Client: How does a small helical binder grip a site that mixes greasy leucines and a proline with charged side chains and exposed backbone? The target is a bacterial gene transfer agent family protein.

Target sequence: MPHDETAMEAELQAKGLTAPRLTPALIDAQIVGEAYHVFPGTTLTVCALTLLNGFLVVGESAAASPENFDAEIGRRIARDNARSKIWALEGYLLRSILARALSPISAEG

Starting minibinder, 80 residues: GLVEVYARLLEAMNRLGEGATREQRKELREDMIEDIEEFIEKMLSGEVKTLAEEDEVIEEHLERSIERIEEALERFRKEQ

This is the structural model for those sequences.
Amino acid sequence: MPHDETAMEAELQAKGLTAPRLTPALIDAQIVGEAYHVFPGTTLTVCALTLLNGFLVVGESAAASPENFDAEIGRRIARDNARSKIWALEGYLLRSILARALSPISAEG
Amino acid sequence: GLVEVYARLLEAMNRLGEGATREQRKELREDMIEDIEEFIEKMLSGEVKTLAEEDEVIEEHLERSIERIEEALERFRKEQ
Repeated sequence: MPHDETAMEAELQAKGLTAPRLTPALIDAQIVGEAYHVFPGTTLTVCALTLLNGFLVVGESAAASPENFDAEIGRRIARDNARSKIWALEGYLLRSILARALSPISAEG
Repeated sequence: GLVEVYARLLEAMNRLGEGATREQRKELREDMIEDIEEFIEKMLSGEVKTLAEEDEVIEEHLERSIERIEEALERFRKEQ
């Protein structure tokens, strides 16, 4: 099923609210540190990204065979996977905030 | 309200991502730790009992975070 974002935007506009947007720059601004580990004897690379609020997200990569392992590529893929989790967390937070603004309980205070 | 303050925070975060290095953002995090700890303590204290009170505490924290980011961006611009 498609997302119901158009209906939410219409309701926000009817209440005189402007919906905030997530951007790549905003997501990357969350990142204040990154660390990597390759498990010995494997092609498994793990990336841990430390976020501005102190939260930690983790992503991983693995090559199908040792002959295809490249350390730089492994780090990039692991980082991209960790970064994708930031998008999901921020998307969830954004939706939660918008839902509270539209709730009759929240609107009454 | 909360949506407006959050939108302003996202705009500030966008400017931070465009205008600051990762090392500068790491420094900013160190400045914000005390604010974050204070916010968590207030939310866990039992003093916040209603959704409206919760929204007010959240809004105050977001406003403080915006102020920190804006002050940092001005400092970083002067370091250019």

Consultant: It has to cover the nonpolar surface while finding partners for any polar groups it takes away from water. All structures and outcomes here come from computation, not from experiment. I mark the target's residues as such; all others belong to the binder.

Client: In helix 1, Tyr6 lies against target Pro20, Leu93, Leu94 and Ile97 and hydrogen-bonds to target Glu90. Met13 meets target Leu26, Ala29, Gln30 and Leu52. Is Tyr6Ile/Met13Thr an improvement over the start?

Consultant: No, it's a predicted step backward, with no reliable placement on the target. The shorter side chains probably leave nonpolar surface uncovered. The start remains the working design.

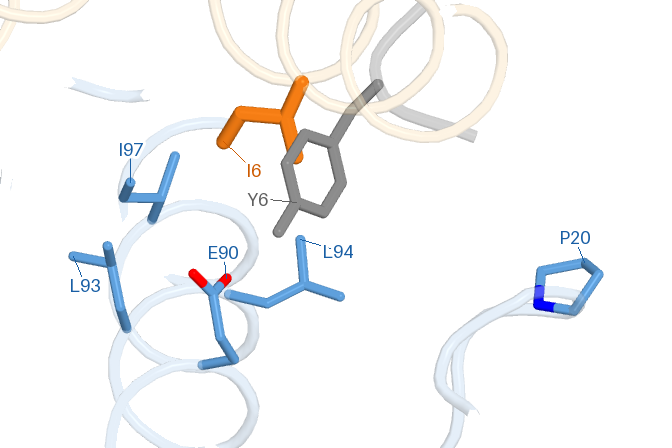
Tyr6Ile beside target Pro20, Glu90, Leu93, Leu94 and Ile97, with the old side chain gray, the new one orange and target residues blue. These views use one predicted model apiece and draw its polar contacts as dashes; only those that persist from model to model count as bonds in the text.

Client: Asn14 in helix 1 hydrogen-bonds to target Thr23, and Asp55 in helix 3 forms a salt bridge with target Arg100. Tell me what Asn14Thr/Asp55Asn does to affinity.

Consultant: It raises predicted affinity greatly, and both substitutions are kept. Thr14 grazes target Thr23, Ala25 and Leu26, while Asn55 hydrogen-bonds to target Arg100. Leu2, Val3 and Ile33 gain packing against target Arg100, Pro20 and Gly54, respectively. The binder may settle better overall, though neither substitution can take sole credit.

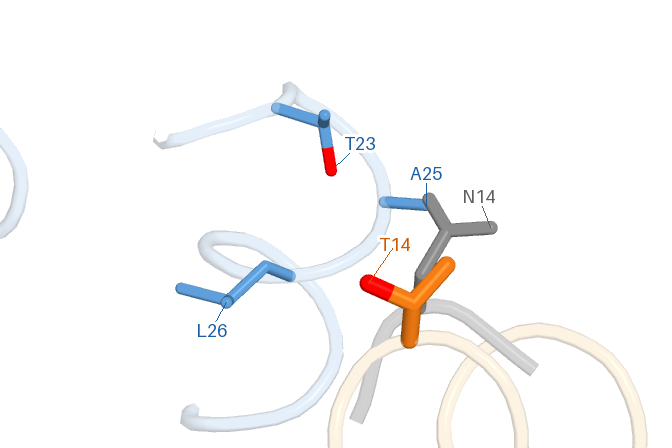
Asn14Thr beside target Thr23, Ala25 and Leu26.

Client: Thr14 has those light contacts, and Leu51 in helix 3 just reaches target Arg100 and Ile105. Does Thr14Leu/Leu51Trp help or hurt?

Consultant: It hurts badly in the prediction, leaving no convincing bound arrangement. A light contact need not mean spare room, and either larger side chain could crowd the interface.

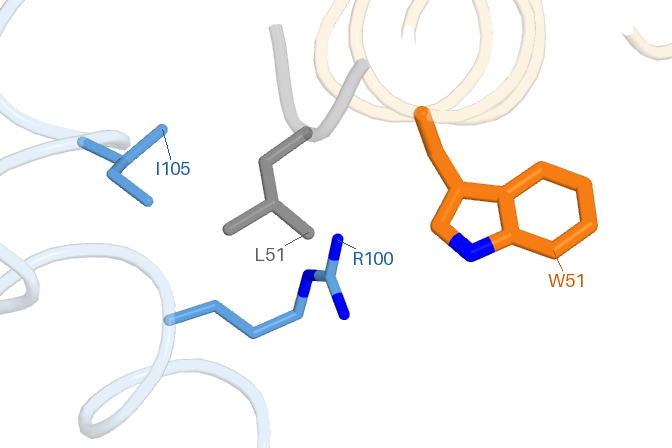
Leu51Trp laid onto the working design's pose, near target Arg100 and Ile105.

Client: Lys26 in helix 2 rests on target Val32. Following Lys26Met, how does the binder compare with the working design?

Consultant: It is predicted to bind better, so Met26 stays. It still meets target Val32, and methionine plausibly suits that nonpolar neighbor by offering similar reach without a charge. Elsewhere, Leu10, Leu16 and Arg22 gain packing on target Arg21, Ala29 and Ile31, respectively, and Arg22 is no longer near the like charge of target Arg79. Ile33 loses target Gly54, and Arg29 loses a backbone bond to target Leu51.

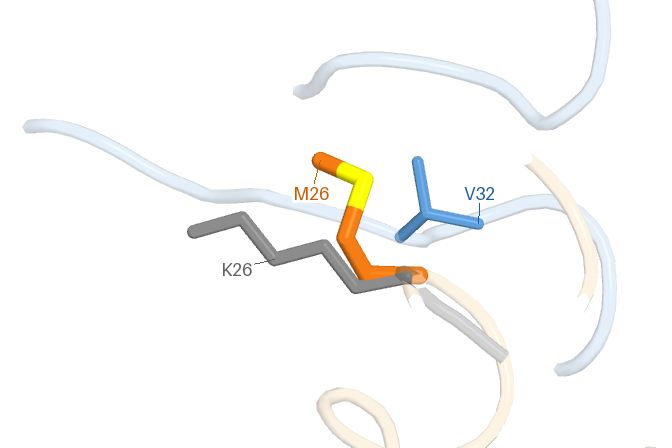
Lys26Met beside target Val32.

Client: Met13, Arg29 and, faintly, Met32 all touch target Leu52, with Arg29 also bonding to its backbone. Is Met13Glu/Arg29Glu/Met32Ser a neutral change?

Consultant: No, it's computed to be highly detrimental, and the mutant's position is uncertain. Surrounding a leucine with carboxylates and a small hydroxyl probably sacrifices packing and makes shedding water costly.

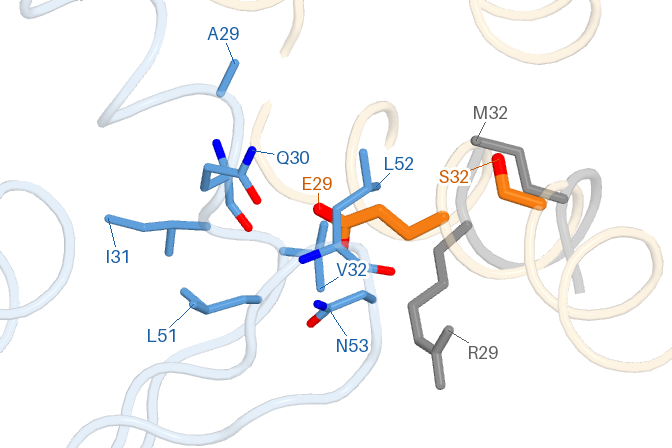
Arg29Glu/Met32Ser laid onto the working design's pose, near target Val32, Leu51, Leu52 and Asn53.

Client: Thr14 now hydrogen-bonds to target Thr23, and Met26 covers target Val32. Does Thr14Asp/Met26Arg make the binder less effective?

Consultant: Yes, far less effective in the model, with no dependable complex. Arginine restores a charge where replacing lysine helped, and aspartate may be costly to bury, but their shares cannot be separated.

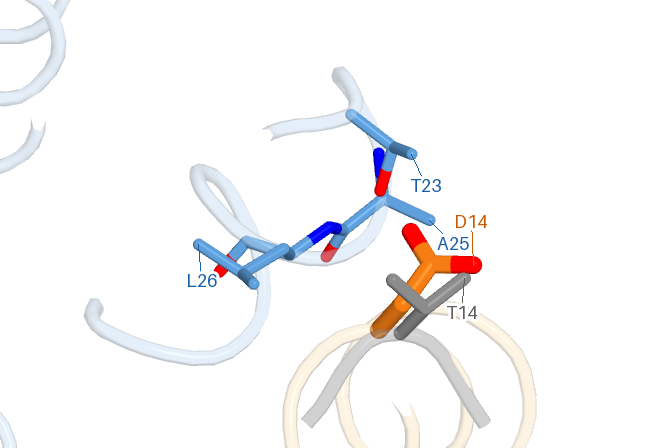
Thr14Asp laid onto the working design's pose, near target Thr23, Ala25 and Leu26.

Client: Leu2, at the start of helix 1, leans on target Ile97 and Arg100. Glu54 in helix 3 forms a salt bridge with that arginine. Is Leu2Ser/Glu54Arg an improvement?

Consultant: No, it's a large predicted step backward, and no clear binding mode emerges. Serine likely gives up nonpolar packing, while Arg54 would face another positive charge.

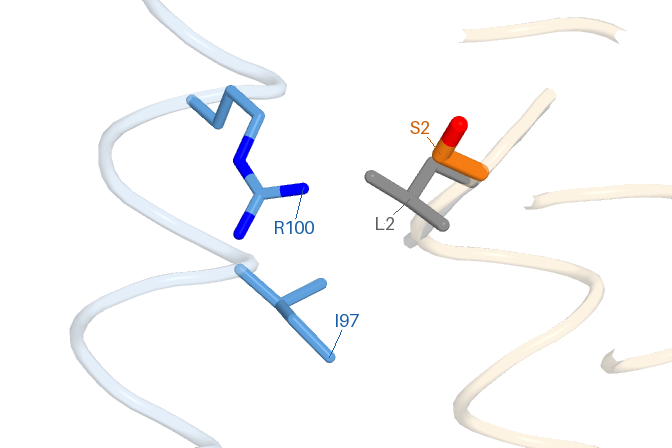
Leu2Ser beside target Ile97 and Arg100.

Client: In helix 1, Ala7 sits against target Pro20, and Gly17 skims target Ala25 and Ala29. What does Ala7Gly/Gly17Asp do to affinity?

Consultant: It lowers expected affinity sharply, leaving the new contacts unresolved. Glycine removes the methyl group facing the proline and may loosen the helix; aspartate may fit poorly beside the alanines.

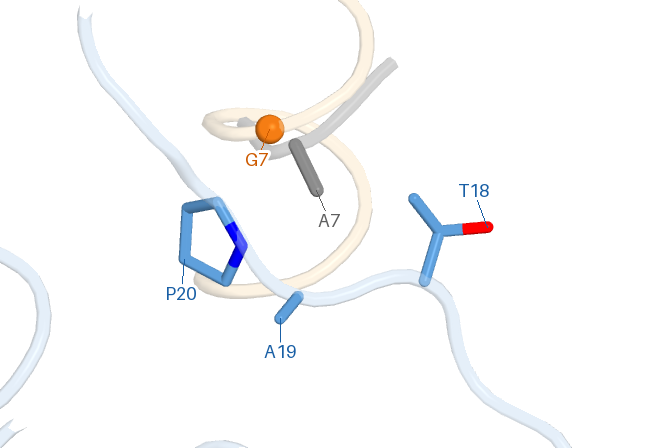
Ala7Gly laid onto the working design's pose, near target Thr18, Ala19 and Pro20.

Client: Gly17 lies by those same alanines, and Asn55 hydrogen-bonds to target Arg100 and Ser106. Does Gly17Lys/Asn55Phe help or hurt?

Consultant: It hurts predicted binding severely, and the mutant cannot be placed with confidence. Phenylalanine cannot make the amide's hydrogen bonds, and position 17 may have little room for a long side chain.

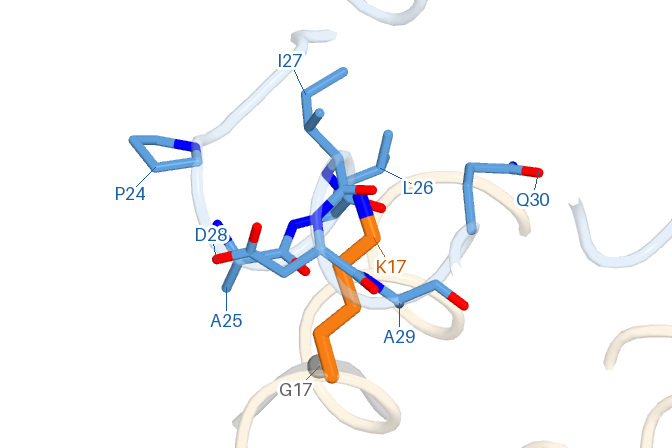
Gly17Lys laid onto the working design's pose, near target Pro24 through Gln30.

Client: In helix 2, Arg22 runs along target Ile31 through Glu34, forming a salt bridge with the last. Arg29 contacts target Leu52 and bonds to its backbone. Following Arg22Gln/Arg29Lys, how does binding compare?

Consultant: The mutant is predicted to bind better and becomes the working design. Gln22 keeps target Ile31, Val32 and Gly33 and hydrogen-bonds to target Arg79. Lys29 lies against target Thr50 and Leu52. Ile33 gains target Asn53, while Leu10 loses target Arg21. The smaller side chains may fit well enough to outweigh the lost salt bridge and backbone bond.

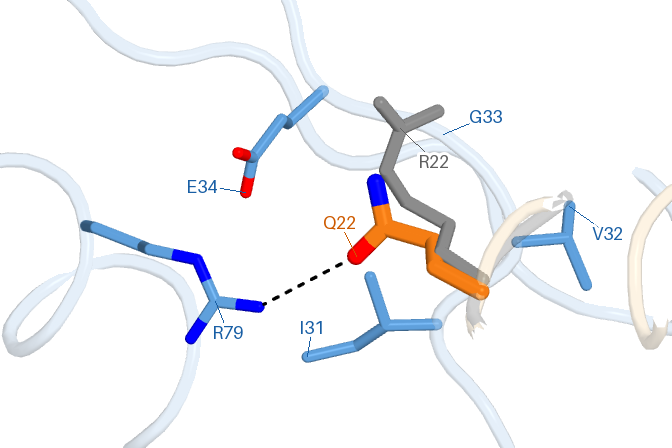
Arg22Gln beside target Ile31 through Glu34 and Arg79.

Client: Val3 in helix 1 nestles among target Met8, Pro20 and Leu98, while Lys29 spans target Thr50 and Leu52. Is Val3Ile/Lys29Thr neutral?

Consultant: No, it's detrimental in the model. Ile3 trades target Met8 for target Ala101, and Thr29 only brushes target Val32, Leu51 and Leu52. Leu10 and Leu16 lose some packing, and Gln22 loses its hydrogen bond. Threonine may be too short, or isoleucine may shift helix 1.

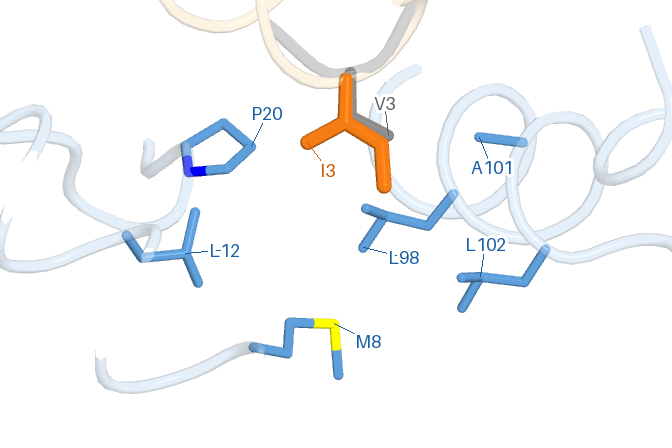
Val3Ile among target Met8, Leu12, Pro20, Leu98, Ala101 and Leu102.

Client: Thr14 bonds to target Thr23, and Glu18 in helix 1 touches target Ala25. Arg25 in helix 2 hydrogen-bonds to the backbone of target Asp28, Ala29 and Ile31. Does Thr14Trp/Glu18Phe/Arg25Ile make the binder less effective?

Consultant: Yes, much less effective by prediction, with no trustworthy geometry. Isoleucine's side chain cannot donate arginine's hydrogen bonds, a likely cost, and the aromatic rings may add crowding.

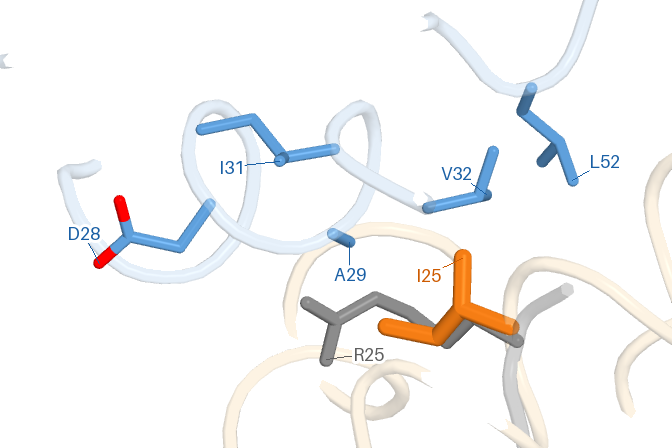
Arg25Ile laid onto the working design's pose, near target Asp28, Ala29, Ile31, Val32 and Leu52.

Client: Glu4 in helix 1 lightly touches target Leu12 and Leu17. In helix 2, Leu28 and Lys29 meet target Leu52, and Lys29 also target Thr50. Is Glu4Leu/Leu28Phe/Lys29Gly an improvement?

Consultant: No, the model shows a major step backward and no settled placement. Glycine removes lysine's packing and may weaken the helix, while phenylalanine may not fit leucine's space.

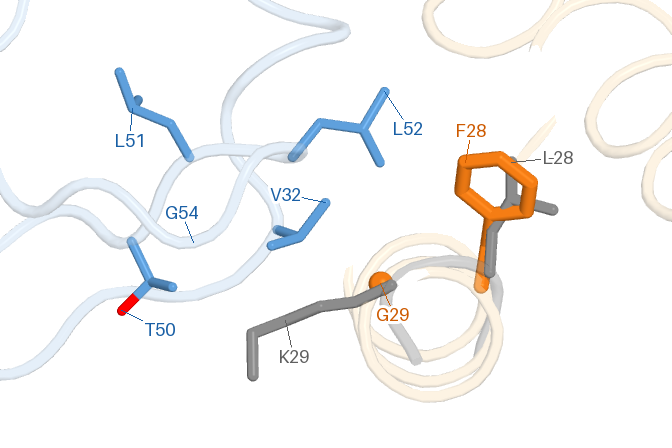
Leu28Phe/Lys29Gly beside target Val32, Thr50, Leu51, Leu52 and Gly54.

Client: Glu18 rests against target Ala25, and Ile36 in helix 2 against target Asn53. Tell me what Glu18Pro/Ile36Met does to affinity.

Consultant: It lowers computed affinity steeply, and the contacts become uncertain. Proline lacks a backbone amide hydrogen and could distort the end of helix 1; flexible methionine may also pack less firmly than isoleucine.

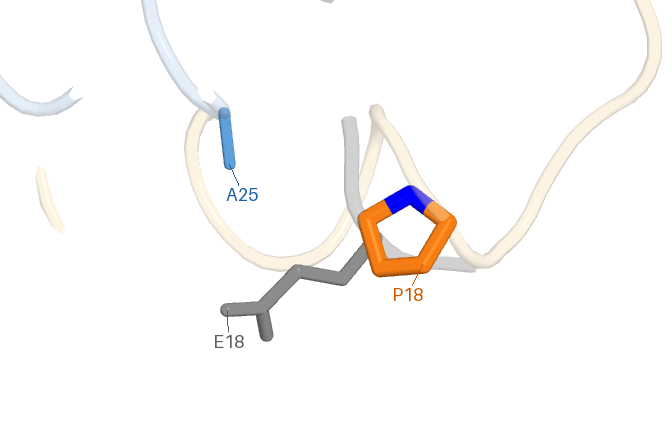
Glu18Pro laid onto the working design's pose, near target Ala25.

Client: Ile36 has that contact with target Asn53, and Asn55 bonds to target Arg100 and Ser106. Does Ile36Tyr/Asn55Asp help or hurt?

Consultant: It is predicted to hurt greatly. Tyr36 finds no lasting contact, and Asp55 regains the salt bridge to target Arg100 but lacks the bond to target Ser106. Gln22 loses target Arg79, though Val3 gains target Ala101. Pairing charges apparently does not make up for the losses.

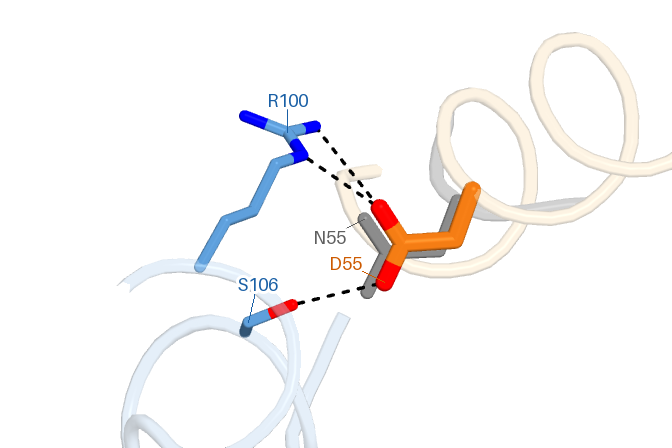
Asn55Asp beside target Arg100 and Ser106.

Client: Val3 contacts target Met8, Pro20 and Leu98, and Arg25 holds the backbone around target Ala29. Following Val3Gln/Arg25Trp, how does binding compare?

Consultant: It is expected to be far worse, with no credible docked structure. Glutamine brings a polar amide into a greasy patch, and tryptophan probably cannot reproduce arginine's fan of hydrogen bonds.

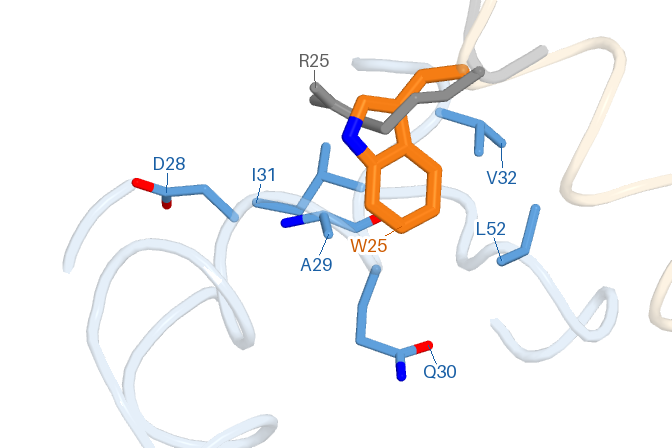
Arg25Trp laid onto the working design's pose, near target Asp28 through Val32 and Leu52.

Client: Val48, in a loop, makes no consistent target contact. Leu51 lies on target Ile105, and Glu54 pairs with target Arg100. Is Val48Pro/Leu51Met/Glu54Gln neutral?

Consultant: No, it's beneficial in the prediction, and all three carry forward. Met51 reaches target Arg100, Ile105 and Ser106, and Gln54 swaps the salt bridge for a hydrogen bond. Unbranched methionine may follow this surface better, and proline may stiffen the loop, although contacts reveal no role for it.

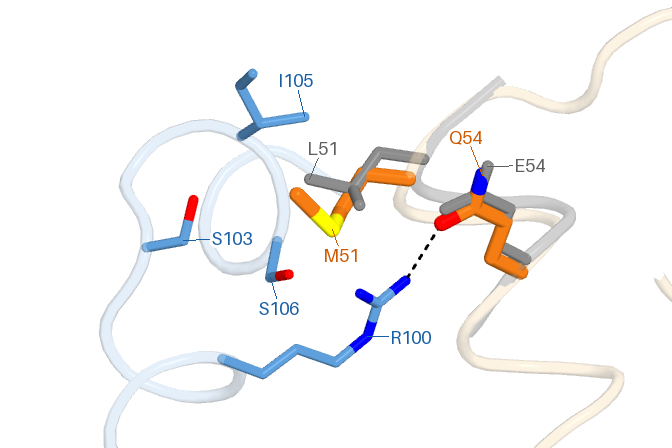
Leu51Met/Glu54Gln beside target Arg100, Ser103, Ile105 and Ser106.

Client: Gln22 lines target Ile31, Val32 and Gly33, Lys29 now meets target Thr50, and His61 in helix 3 has no stable target partner. Does Gln22Leu/Lys29Arg/His61Gly make the binder less effective?

Consultant: Yes, far less effective as modelled. Leu22 and Arg29 touch only target Val32. Tyr6 loses target Pro20 and Ile33 loses target Gly54, though Thr14 gains packing on target Thr23. Thinner coverage of the target's strands may contribute, as may glycine destabilizing helix 3.

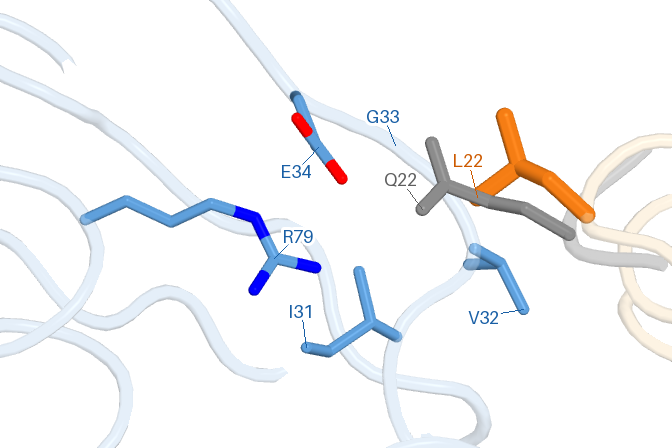
Gln22Leu beside target Ile31 through Glu34 and Arg79.

Client: Which design comes out best overall?

Consultant: The one carrying Asn14Thr/Arg22Gln/Lys26Met/Arg29Lys/Val48Pro/Leu51Met/Glu54Gln/Asp55Asn. It is predicted to bind far better than the start, with a confidently modelled interface.

Its sequence: GLVEVYARLLEAMTRLGEGATQEQRMELKEDMIEDIEEFIEKMLSGEPKTMAEQNEVIEEHLERSIERIEEALERFRKEQ

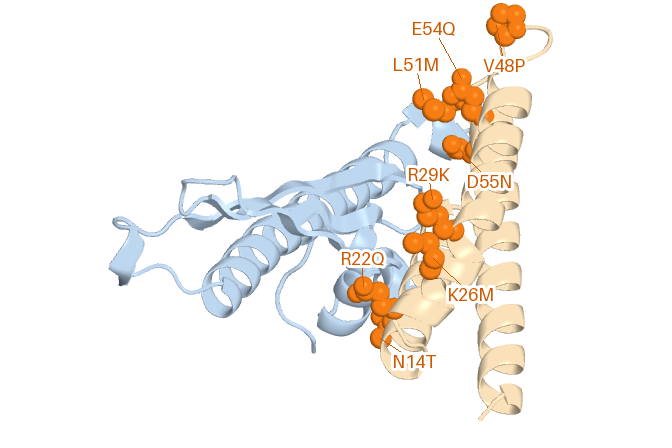
The final complex, with the target pale blue, the binder pale orange and side chains that differ from the start as orange spheres.

Client: So what does this target want from a binder?

Consultant: The predictions favor a largely nonpolar face on helix 1. Leu2, Val3, Tyr6, Ala7, Leu10 and Met13 cover the surface around target Pro20, Leu26 and Ile97, with compact, polar Thr14 bonding to target Thr23.

On helix 2, they favor Arg25 donating hydrogen bonds to the target's backbone, Gln22 and Lys29 along its strands, and Ile33 and Ile36 against target Asn53. Uncharged Met26 on target Val32 is the only substitution assessed alone, so the other preferences are less certain. On helix 3, they favor flexible Met51 and the neutral amides Gln54 and Asn55 around target Arg100.

They argue against polar groups in the greasy patches, bulk or charge at positions 14 and 17, new glycines or prolines within helices, and assuming that a salt bridge must beat a well-placed neutral side chain.